The starting design is an 80-residue helical minibinder that lays its third helix along the helices of an archaeal DUF47 domain-containing protein. All structures and binding outcomes described here are computed predictions, not measurements.

Target sequence: MELTKKFREYISLYANGNLEEASKCYEEIFKLEREADDEKERIISEVSRGPFHPLDREDIIRLVLSMDDIAANLKSASRKLLYSNPSEAPDEVKKGLIELTKLLEEIVSRLGETLDALISGSKETLKLADLVERKEEEIDEFRHELIAKILEWGDSAKRLSRVLIVKEAVENIEAASDKAEDVADVIRSIVAVGPL

Starting binder sequence: MSKEEILKRVEELKEEAEKAIKNVKEFKSIEDAIEKADKLRDEVRKEEEDAGDDEEILRALYYVTFLLPLLRIIIFMFIL

Folding the sequences together gives this model.
Amino acid sequence: MELTKKFREYISLYANGNLEEASKCYEEIFKLEREADDEKERIISEVSRGPFHPLDREDIIRLVLSMDDIAANLKSASRKLLYSNPSEAPDEVKKGLIELTKLLEEIVSRLGETLDALISGSKETLKLADLVERKEEEIDEFRHELIAKILEWGDSAKRLSRVLIVKEAVENIEAASDKAEDVADVIRSIVAVGPL
Amino acid sequence: MSKEEILKRVEELKEEAEKAIKNVKEFKSIEDAIEKADKLRDEVRKEEEDAGDDEEILRALYYVTFLLPLLRIIIFMFIL
Repeated sequence: MELTKKFREYISLYANGNLEEASKCYEEIFKLEREADDEKERIISEVSRGPFHPLDREDIIRLVLSMDDIAANLKSASRKLLYSNPSEAPDEVKKGLIELTKLLEEIVSRLGETLDALISGSKETLKLADLVERKEEEIDEFRHELIAKILEWGDSAKRLSRVLIVKEAVENIEAASDKAEDVADVIRSIVAVGPL
Repeated sequence: MSKEEILKRVEELKEEAEKAIKNVKEFKSIEDAIEKADKLRDEVRKEEEDAGDDEEILRALYYVTFLLPLLRIIIFMFIL
């Protein structure tokens, strides 16, 4: 949860105009994304060396690639926002970023619970995976509402480039939540046909 | 190593892994479980080669083999 917690801290700092602190927080996000990429590489290496059934290997690789995409999207969103001045954005857009990031933290937390359940062999694993899907649907609906506010801002914005970069950051956040749902789908597949 | 000893060590490792997951902030516990799983996998594989197609030993081997990447996925999830 460290990267997602740092991203939420970053968005709060950004929305409050604390750009120097937000930039320092980005450096931590960058480091955490590299650590996530390192873990992906370790898992792929271990799976490639072991006597895994080809289908089980494919499931593990797909799971970690989707997890890495969560990290990559959050890093990309945080980098993009550094090119934007939060004072140019309406309060509704900044508040929307904060709420969207809160919902993102919730889906990542639910995904963590789902992974814990998978590893412990819990009967709740599929139910938890369903809750990840429902949370992604909530996030996507909120994203649509936030995009509408961003487009209204664009109609009166002094610099259209600022509107576009904020919109792209919002799309990255939703993409991260979509990848969390993809991980949950792989978990469903592992439960259905895996050795656990 | 006897079949009974293999099954006992696999169950002990499962319990250790579950405890390590509850303390995920301490990566050392998860990394220790991964190391033990890796060593046990190699030992079980060697015994499976000698013992033939014992279904309980094969199941133990599959469990330990899948536990390794899943434990690293917990580390990965903590980072996320």

On the binder's third helix, Pro69, Ile73, Phe76 and Met77 meet a largely hydrophobic target surface that includes Val47, Ile60, Val64, Met67 and Leu115. Binder Arg72 forms salt bridges with target Glu39 and Glu46, while binder residues 77 to 80 make backbone hydrogen bonds with the target's N-terminus, Met1 to Thr4. This design is the first running best, and every change is made to the binder.

What happens with Ile21→Tyr in the first helix, Phe76→Arg in the third and Leu80→Asp at the tail? Predicted binding is far weaker, and the changes are dropped. Originally, Ile21 touches target Ile119, Phe76 lies against target Val64 and Met67, and Leu80 nestles by target Met67, Ile70 and Ala71. The variant cannot be placed reliably, so its contacts are unknown. Putting charges into greasy sites is a plausible cause, though no single change is isolated.

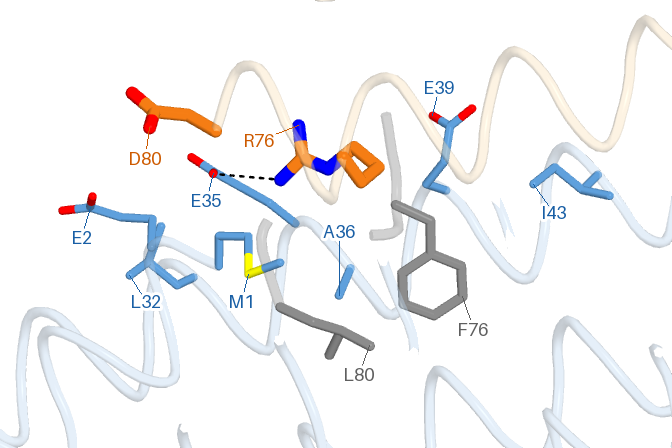
Phe76→Arg and Leu80→Asp near target Met1, Leu32, Ala36 and Glu39, with old side chains gray, new ones orange and target residues blue. Only one of the repeated predictions is pictured each time, with dashes for its possible hydrogen bonds; some don't hold up in repeat predictions, and the text doesn't count them.

How do Thr65→Tyr, Arg72→His and Ile74→Tyr, all in the third helix, fare? Predicted binding is about the same, so the start remains the running best. His72 trades arginine's salt bridges for a hydrogen bond to target Glu39. Tyr74 gains a hydrogen bond to target Asp116 but leaves Leu115, and Tyr65 keeps target Pro51 but loses Phe52. These shifts, with a new salt bridge from binder Asp38 to target Arg42, may roughly cancel.

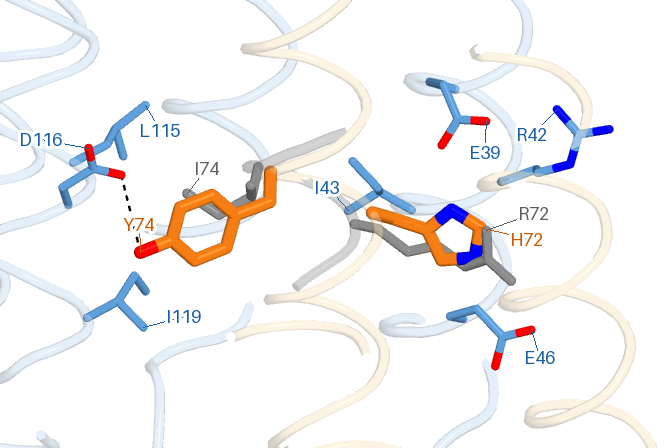
Arg72→His and Ile74→Tyr with target Glu39, Arg42, Glu46, Asp116 and Ile119.

What follows from Tyr62→Ala, Leu70→Ile and Ile74→Leu in the same helix? Together they are predicted to boost binding, and this variant becomes the running best. Position 62 has no stable contact before or after. Binder residues 70 and 74 both stay against target Ile119, the former giving up target Leu196 and the latter target Leu115 and Asp116. The contacts do not explain the gain, and no change can be credited alone.

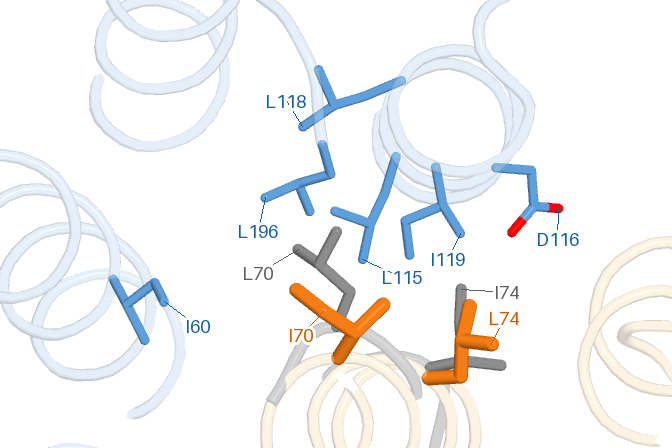
Ile74→Leu and Leu70→Ile with target Leu115, Asp116, Ile119 and Leu196.

What do Leu68→Gln and Phe78→Met, also in the third helix, do? They are predicted to diminish binding and are not kept. Position 68 only grazes target Glu46 either way. Met78 preserves the backbone hydrogen bonds to target Met1 and Glu2, but lacks the ring's packing against Glu2. That loss is a doubtful explanation on its own, since a polar glutamine at 68 could also unsettle the binder's fold.

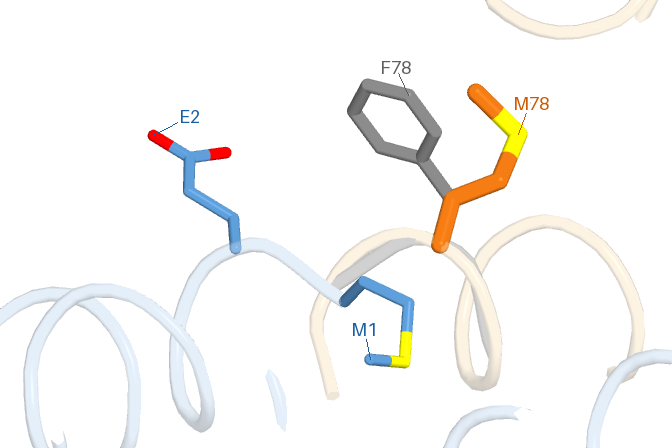
Phe78→Met beside target Met1 and Glu2.

How does the third helix take Ile73→Leu alone? Predicted binding is essentially unchanged, and Ile73 stays. Isoleucine touches target Leu63, Val64 and Leu115, whereas leucine turns to target Ile43. An equally large hydrophobic side chain can apparently find other partners here at little cost.

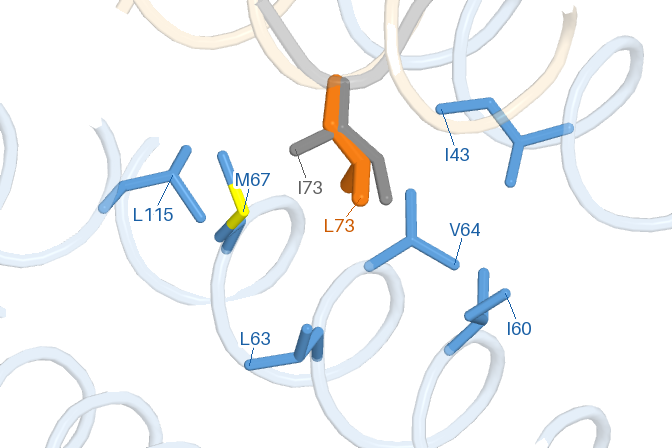
Ile73→Leu among target Ile43, Leu63, Val64 and Leu115.

What comes of Thr65→Tyr with Phe76→Trp, both enlarging third-helix side chains? Predicted binding holds level, and neither is carried forward. Tyr65 moves from target Phe52 to Arg49, Gly50 and Pro51, hydrogen bonding with the arginine. Trp76 retains target Ala36, Glu39, Met67 and Asp68 but loses Lys40, Ile43 and Val64. The added bulk seems to relocate contact without improving the fit.

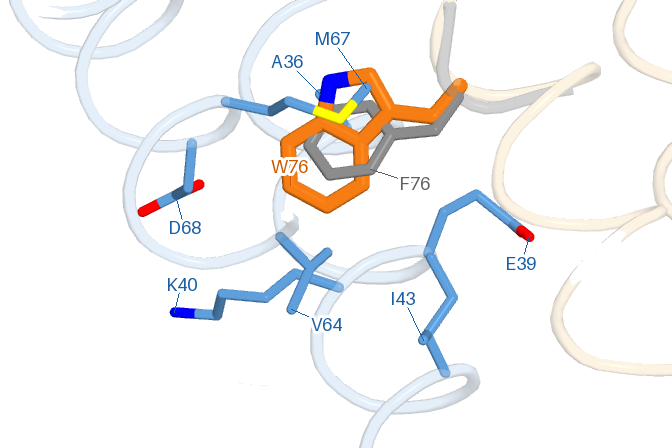
Phe76→Trp with target Ala36, Glu39, Val64, Met67 and Asp68.

What is the effect of Asp38→Leu in the second helix and Ile73→Ala in the third? Predicted binding is much weaker, so the running best stands. Leu38 removes a negative charge near target Glu46, which should, if anything, ease repulsion. Ala73, however, only brushes target Leu63 and Met67, where isoleucine fits against Leu63, Val64 and Leu115. A hollow in the hydrophobic interface is the likelier cause, although the trial does not separate the changes.

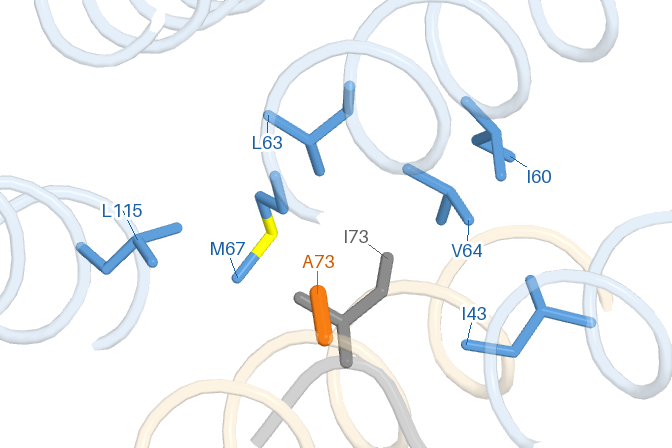
Ile73→Ala with target Leu63, Val64, Met67 and Leu115.

Where do Val24→Tyr in the first helix and Pro69→Val in the third leave the design? Predicted binding is about where it was, and both are set aside. Tyr24 touches target Asp116 as valine does. Val69 keeps target Val47 and Phe52 and adds Ile60, but the extra contact brings no net benefit in this pairing.

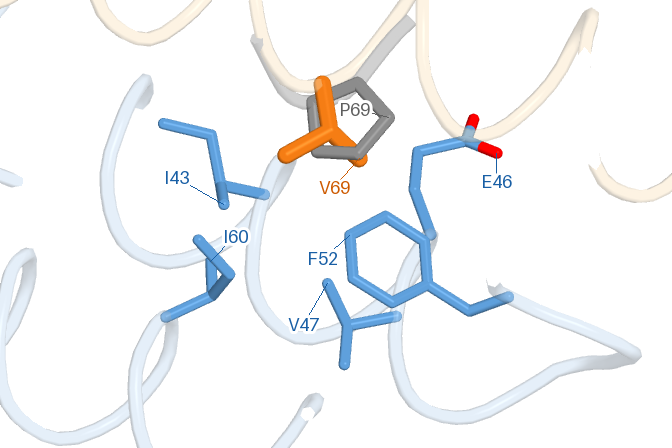
Pro69→Val with target Val47, Phe52 and Ile60.

What about Ile21→Trp by itself, in the first helix? The change is predicted to diminish binding, so Ile21 remains. Isoleucine rests on target Ile119, while tryptophan instead lies against target Asp116 and hydrogen bonds to it. A polar bond that competes with water may be poor compensation for a hydrophobic contact, or the large ring may fit awkwardly.

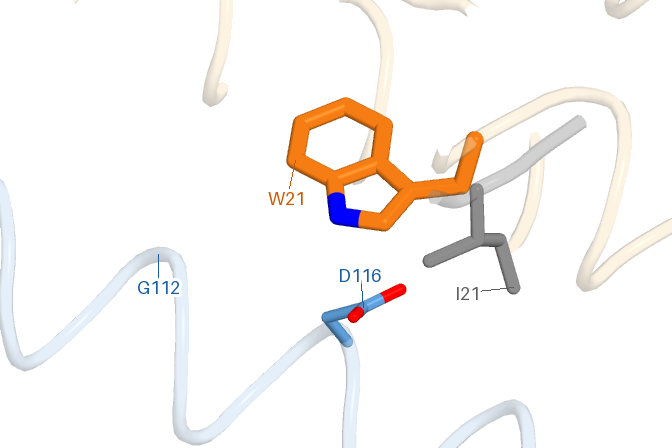
Ile21→Trp near target Gly112 and Asp116, with the old binder laid onto the new pose.

How does the design respond to Thr65→Ser, Phe76→Leu and Phe78→Arg along the third helix? There is no clear shift in predicted binding, and the running best is unchanged. Ser65 loses target Phe52 and only skims Pro51. Leu76 keeps the hydrophobic target residues Ala36, Ile43, Val64 and Met67 while releasing Lys40 and Asp68. Arg78 stops packing against target Glu2 but keeps the backbone hydrogen bonds, which need no particular side chain.

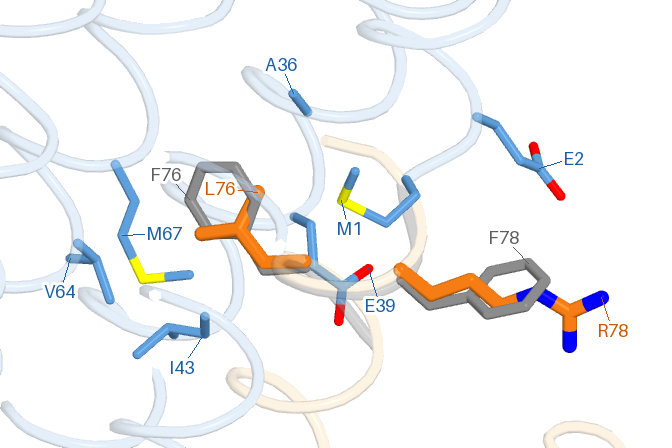
Phe76→Leu and Phe78→Arg with target Met1, Glu2, Ala36, Val64 and Met67.

And if Phe76→Leu is paired with Val24→Phe in the first helix? Predicted binding again stays much the same, and neither is adopted. Phe24 loses valine's contact with target Asp116 and finds no lasting replacement. Leu76 still reaches target Ala36, Glu39, Val64 and Met67, suggesting that this site does not require an aromatic ring.

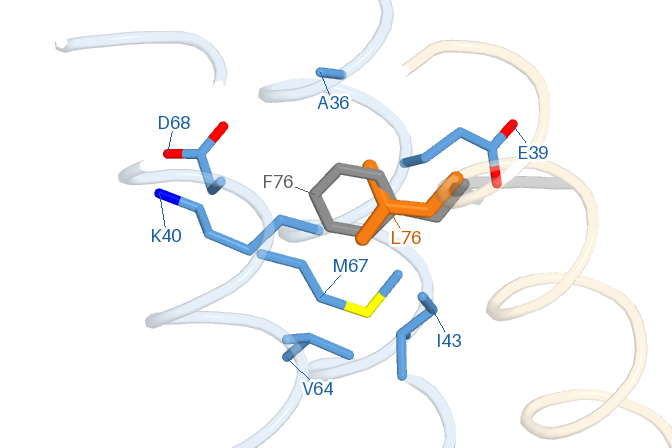
Phe76→Leu with target Ala36, Glu39, Lys40, Val64 and Met67.

What does Pro69→Ile do on its own in the third helix? Predicted binding is far stronger, making this the running best. Ile69 keeps proline's contacts with target Val47 and Phe52 and extends to Glu46 and Ile60. Binder Ile30 and Ile34 also come against target Glu2 and Glu39 respectively, while binder Ile21 leaves target Ile119. Isoleucine may fill the site more fully and, unlike proline, can donate a helical backbone hydrogen bond. Yet valine also offers that bond and reaches target Ile60, with no gain alongside binder Tyr24, so neither feature is a full explanation.

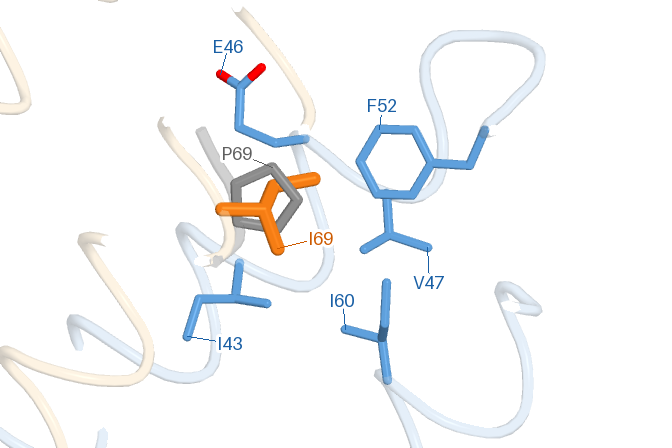
Pro69→Ile with target Glu46, Val47, Phe52 and Ile60.

What results from Arg45→Ser in the second helix and Ala62→Ile in the third? The pair is predicted to diminish binding and is dropped. Arg45 forms a salt bridge with target Glu46 and lies along target Arg49, whereas the short serine holds neither. Ile62 gains target Phe52, and binder Arg41 takes up a bridge to target Glu46, but binder Ile30 and Ile34 lose their contacts. A less well seated second helix may account for the decline.

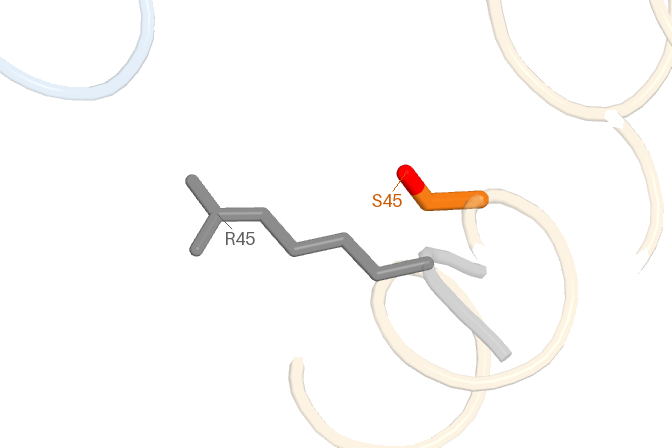
Arg45→Ser, with the old binder laid onto the new pose and no target residue close enough to be drawn.

How do Ile34→Trp and Arg45→Glu in the second helix combine with Ile69→His in the third? Predicted binding is weaker, and none is kept. Trp34 hydrogen bonds to target Glu39, while binder Arg72 loses its salt bridge there. Glu45 bridges to target Arg49 instead of Glu46, and binder Glu48 loses its own bridge to that arginine. His69 hydrogen bonds to target His53 but leaves Phe52 and Ile60. The new polar bonds appear to displace existing ones while hydrophobic packing is lost.

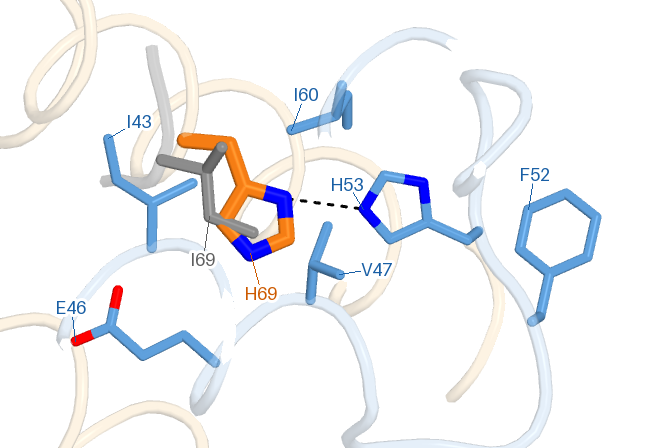
Ile69→His with target Val47, Phe52, His53 and Ile60.

What happens when the third helix carries Ala62→Glu, Ile69→Val and Ile79→Met? Predicted binding is little altered, so the running best holds. Glu62 has no settled partner, and Val69 retains target Val47 and Ile60. Met79 covers target Glu35, Ala36 and Glu39 as isoleucine does, keeping the backbone bond to target Leu3 but not Glu2. Valine's adequacy here, despite its earlier lack of benefit, suggests that the effect of position 69 depends on accompanying changes.

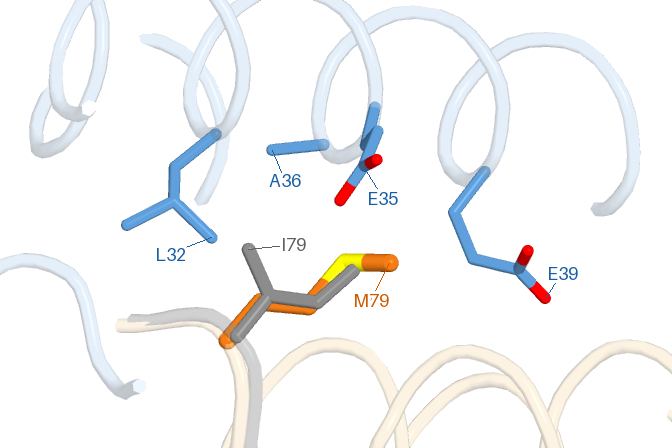
Ile79→Met with target Leu32, Glu35, Ala36 and Glu39.

How about Ile69→Leu, Phe78→Arg and Ile79→Leu in that helix? These leave predicted binding about even and are not taken forward. Leu69 keeps target Val47 and Ile60, exchanging Glu46 and Phe52 for Ile43. Leu79 stays on target Glu35 and Ala36, and both it and Arg78 preserve the backbone pairing with the target's N-terminus. The essential interactions seem to survive these swaps.

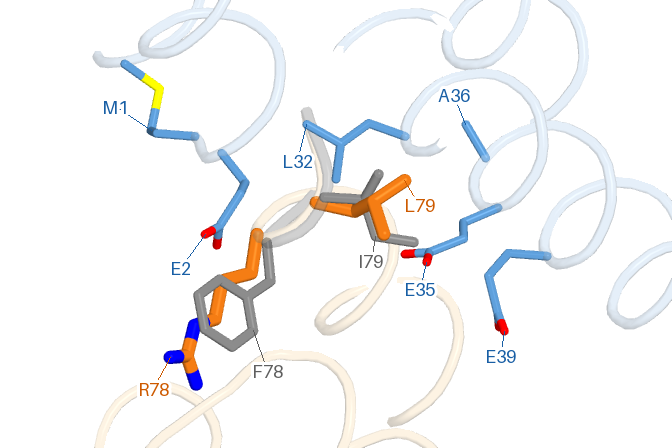
Ile79→Leu and Phe78→Arg with target Met1, Glu2, Glu35 and Ala36.

What do Phe76→Leu and Phe78→Arg do as a pair in the third helix? They are predicted to boost binding, and the variant becomes the running best. Leu76 holds target Ala36, Val64 and Met67 while shedding the ring's contacts with the charged Glu39, Lys40 and Asp68, and binder Ile73 gains target Val64. Arg78 keeps the backbone bonds to target Met1 and Glu2 without forming a salt bridge. Leucine may let the helix settle more snugly, but neither change is isolated. The same pair is neutral with Ser65 and Pro69 in the binder, so the benefit appears to depend on context.

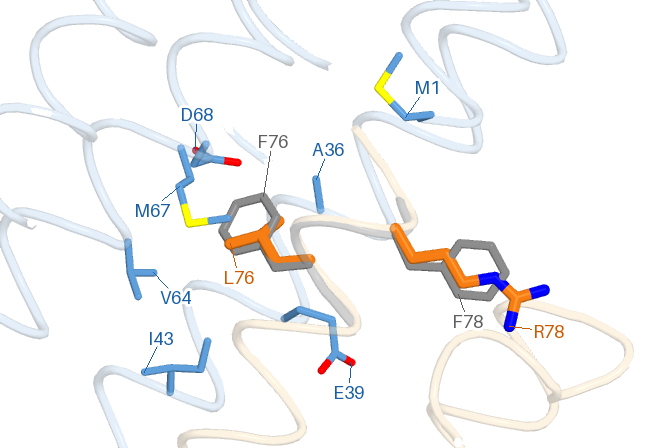
Phe76→Leu and Phe78→Arg with target Met1, Ala36, Val64, Met67 and Asp68.

This variant is the best overall, with predicted binding far stronger than the start's and a confidently modelled interface. It carries Tyr62→Ala, Pro69→Ile, Leu70→Ile, Ile74→Leu, Phe76→Leu and Phe78→Arg.

Final binder sequence: MSKEEILKRVEELKEEAEKAIKNVKEFKSIEDAIEKADKLRDEVRKEEEDAGDDEEILRALAYVTFLLIILRILILMRIL

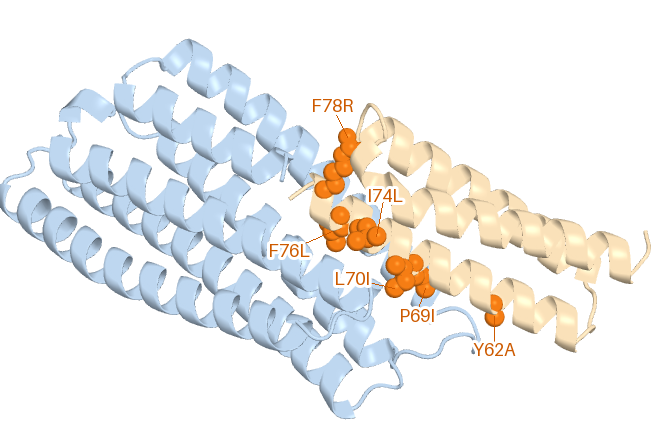
The whole final complex, with the target pale blue, the binder pale orange and side chains that differ from the start as orange spheres.

Against this target, the predictions favor a helix with a continuous hydrophobic face. Binder position 69 suits an aliphatic side chain against target Val47 and Ile60, with isoleucine best supported. Position 73 takes isoleucine or leucine, and leucine suffices at 76 against target Val64 and Met67. Binder Ile70 and Leu74 cover target Ile119, while binder Met77, never varied, and Leu80 extend the hydrophobic face. Binder residues 77 to 80 pair their backbone with the target's N-terminus, accepting arginine at 78 and several nonpolar side chains at 79. Along the edge, binder Asp38, Arg45, Glu48 and Arg72 complement target Arg42, Glu46, Arg49 and Glu39 respectively.

The predictions disfavor tryptophan at binder position 21 and, relative to isoleucine, proline at 69. Less certainly, because they come from combined changes, they also caution against charges at 76 and 80, alanine at 73, histidine at 69, removing Arg45 and pairing Gln68 with Met78. Extra bulk or a new hydrogen bond does not by itself promise stronger predicted binding, especially when it costs hydrophobic fit.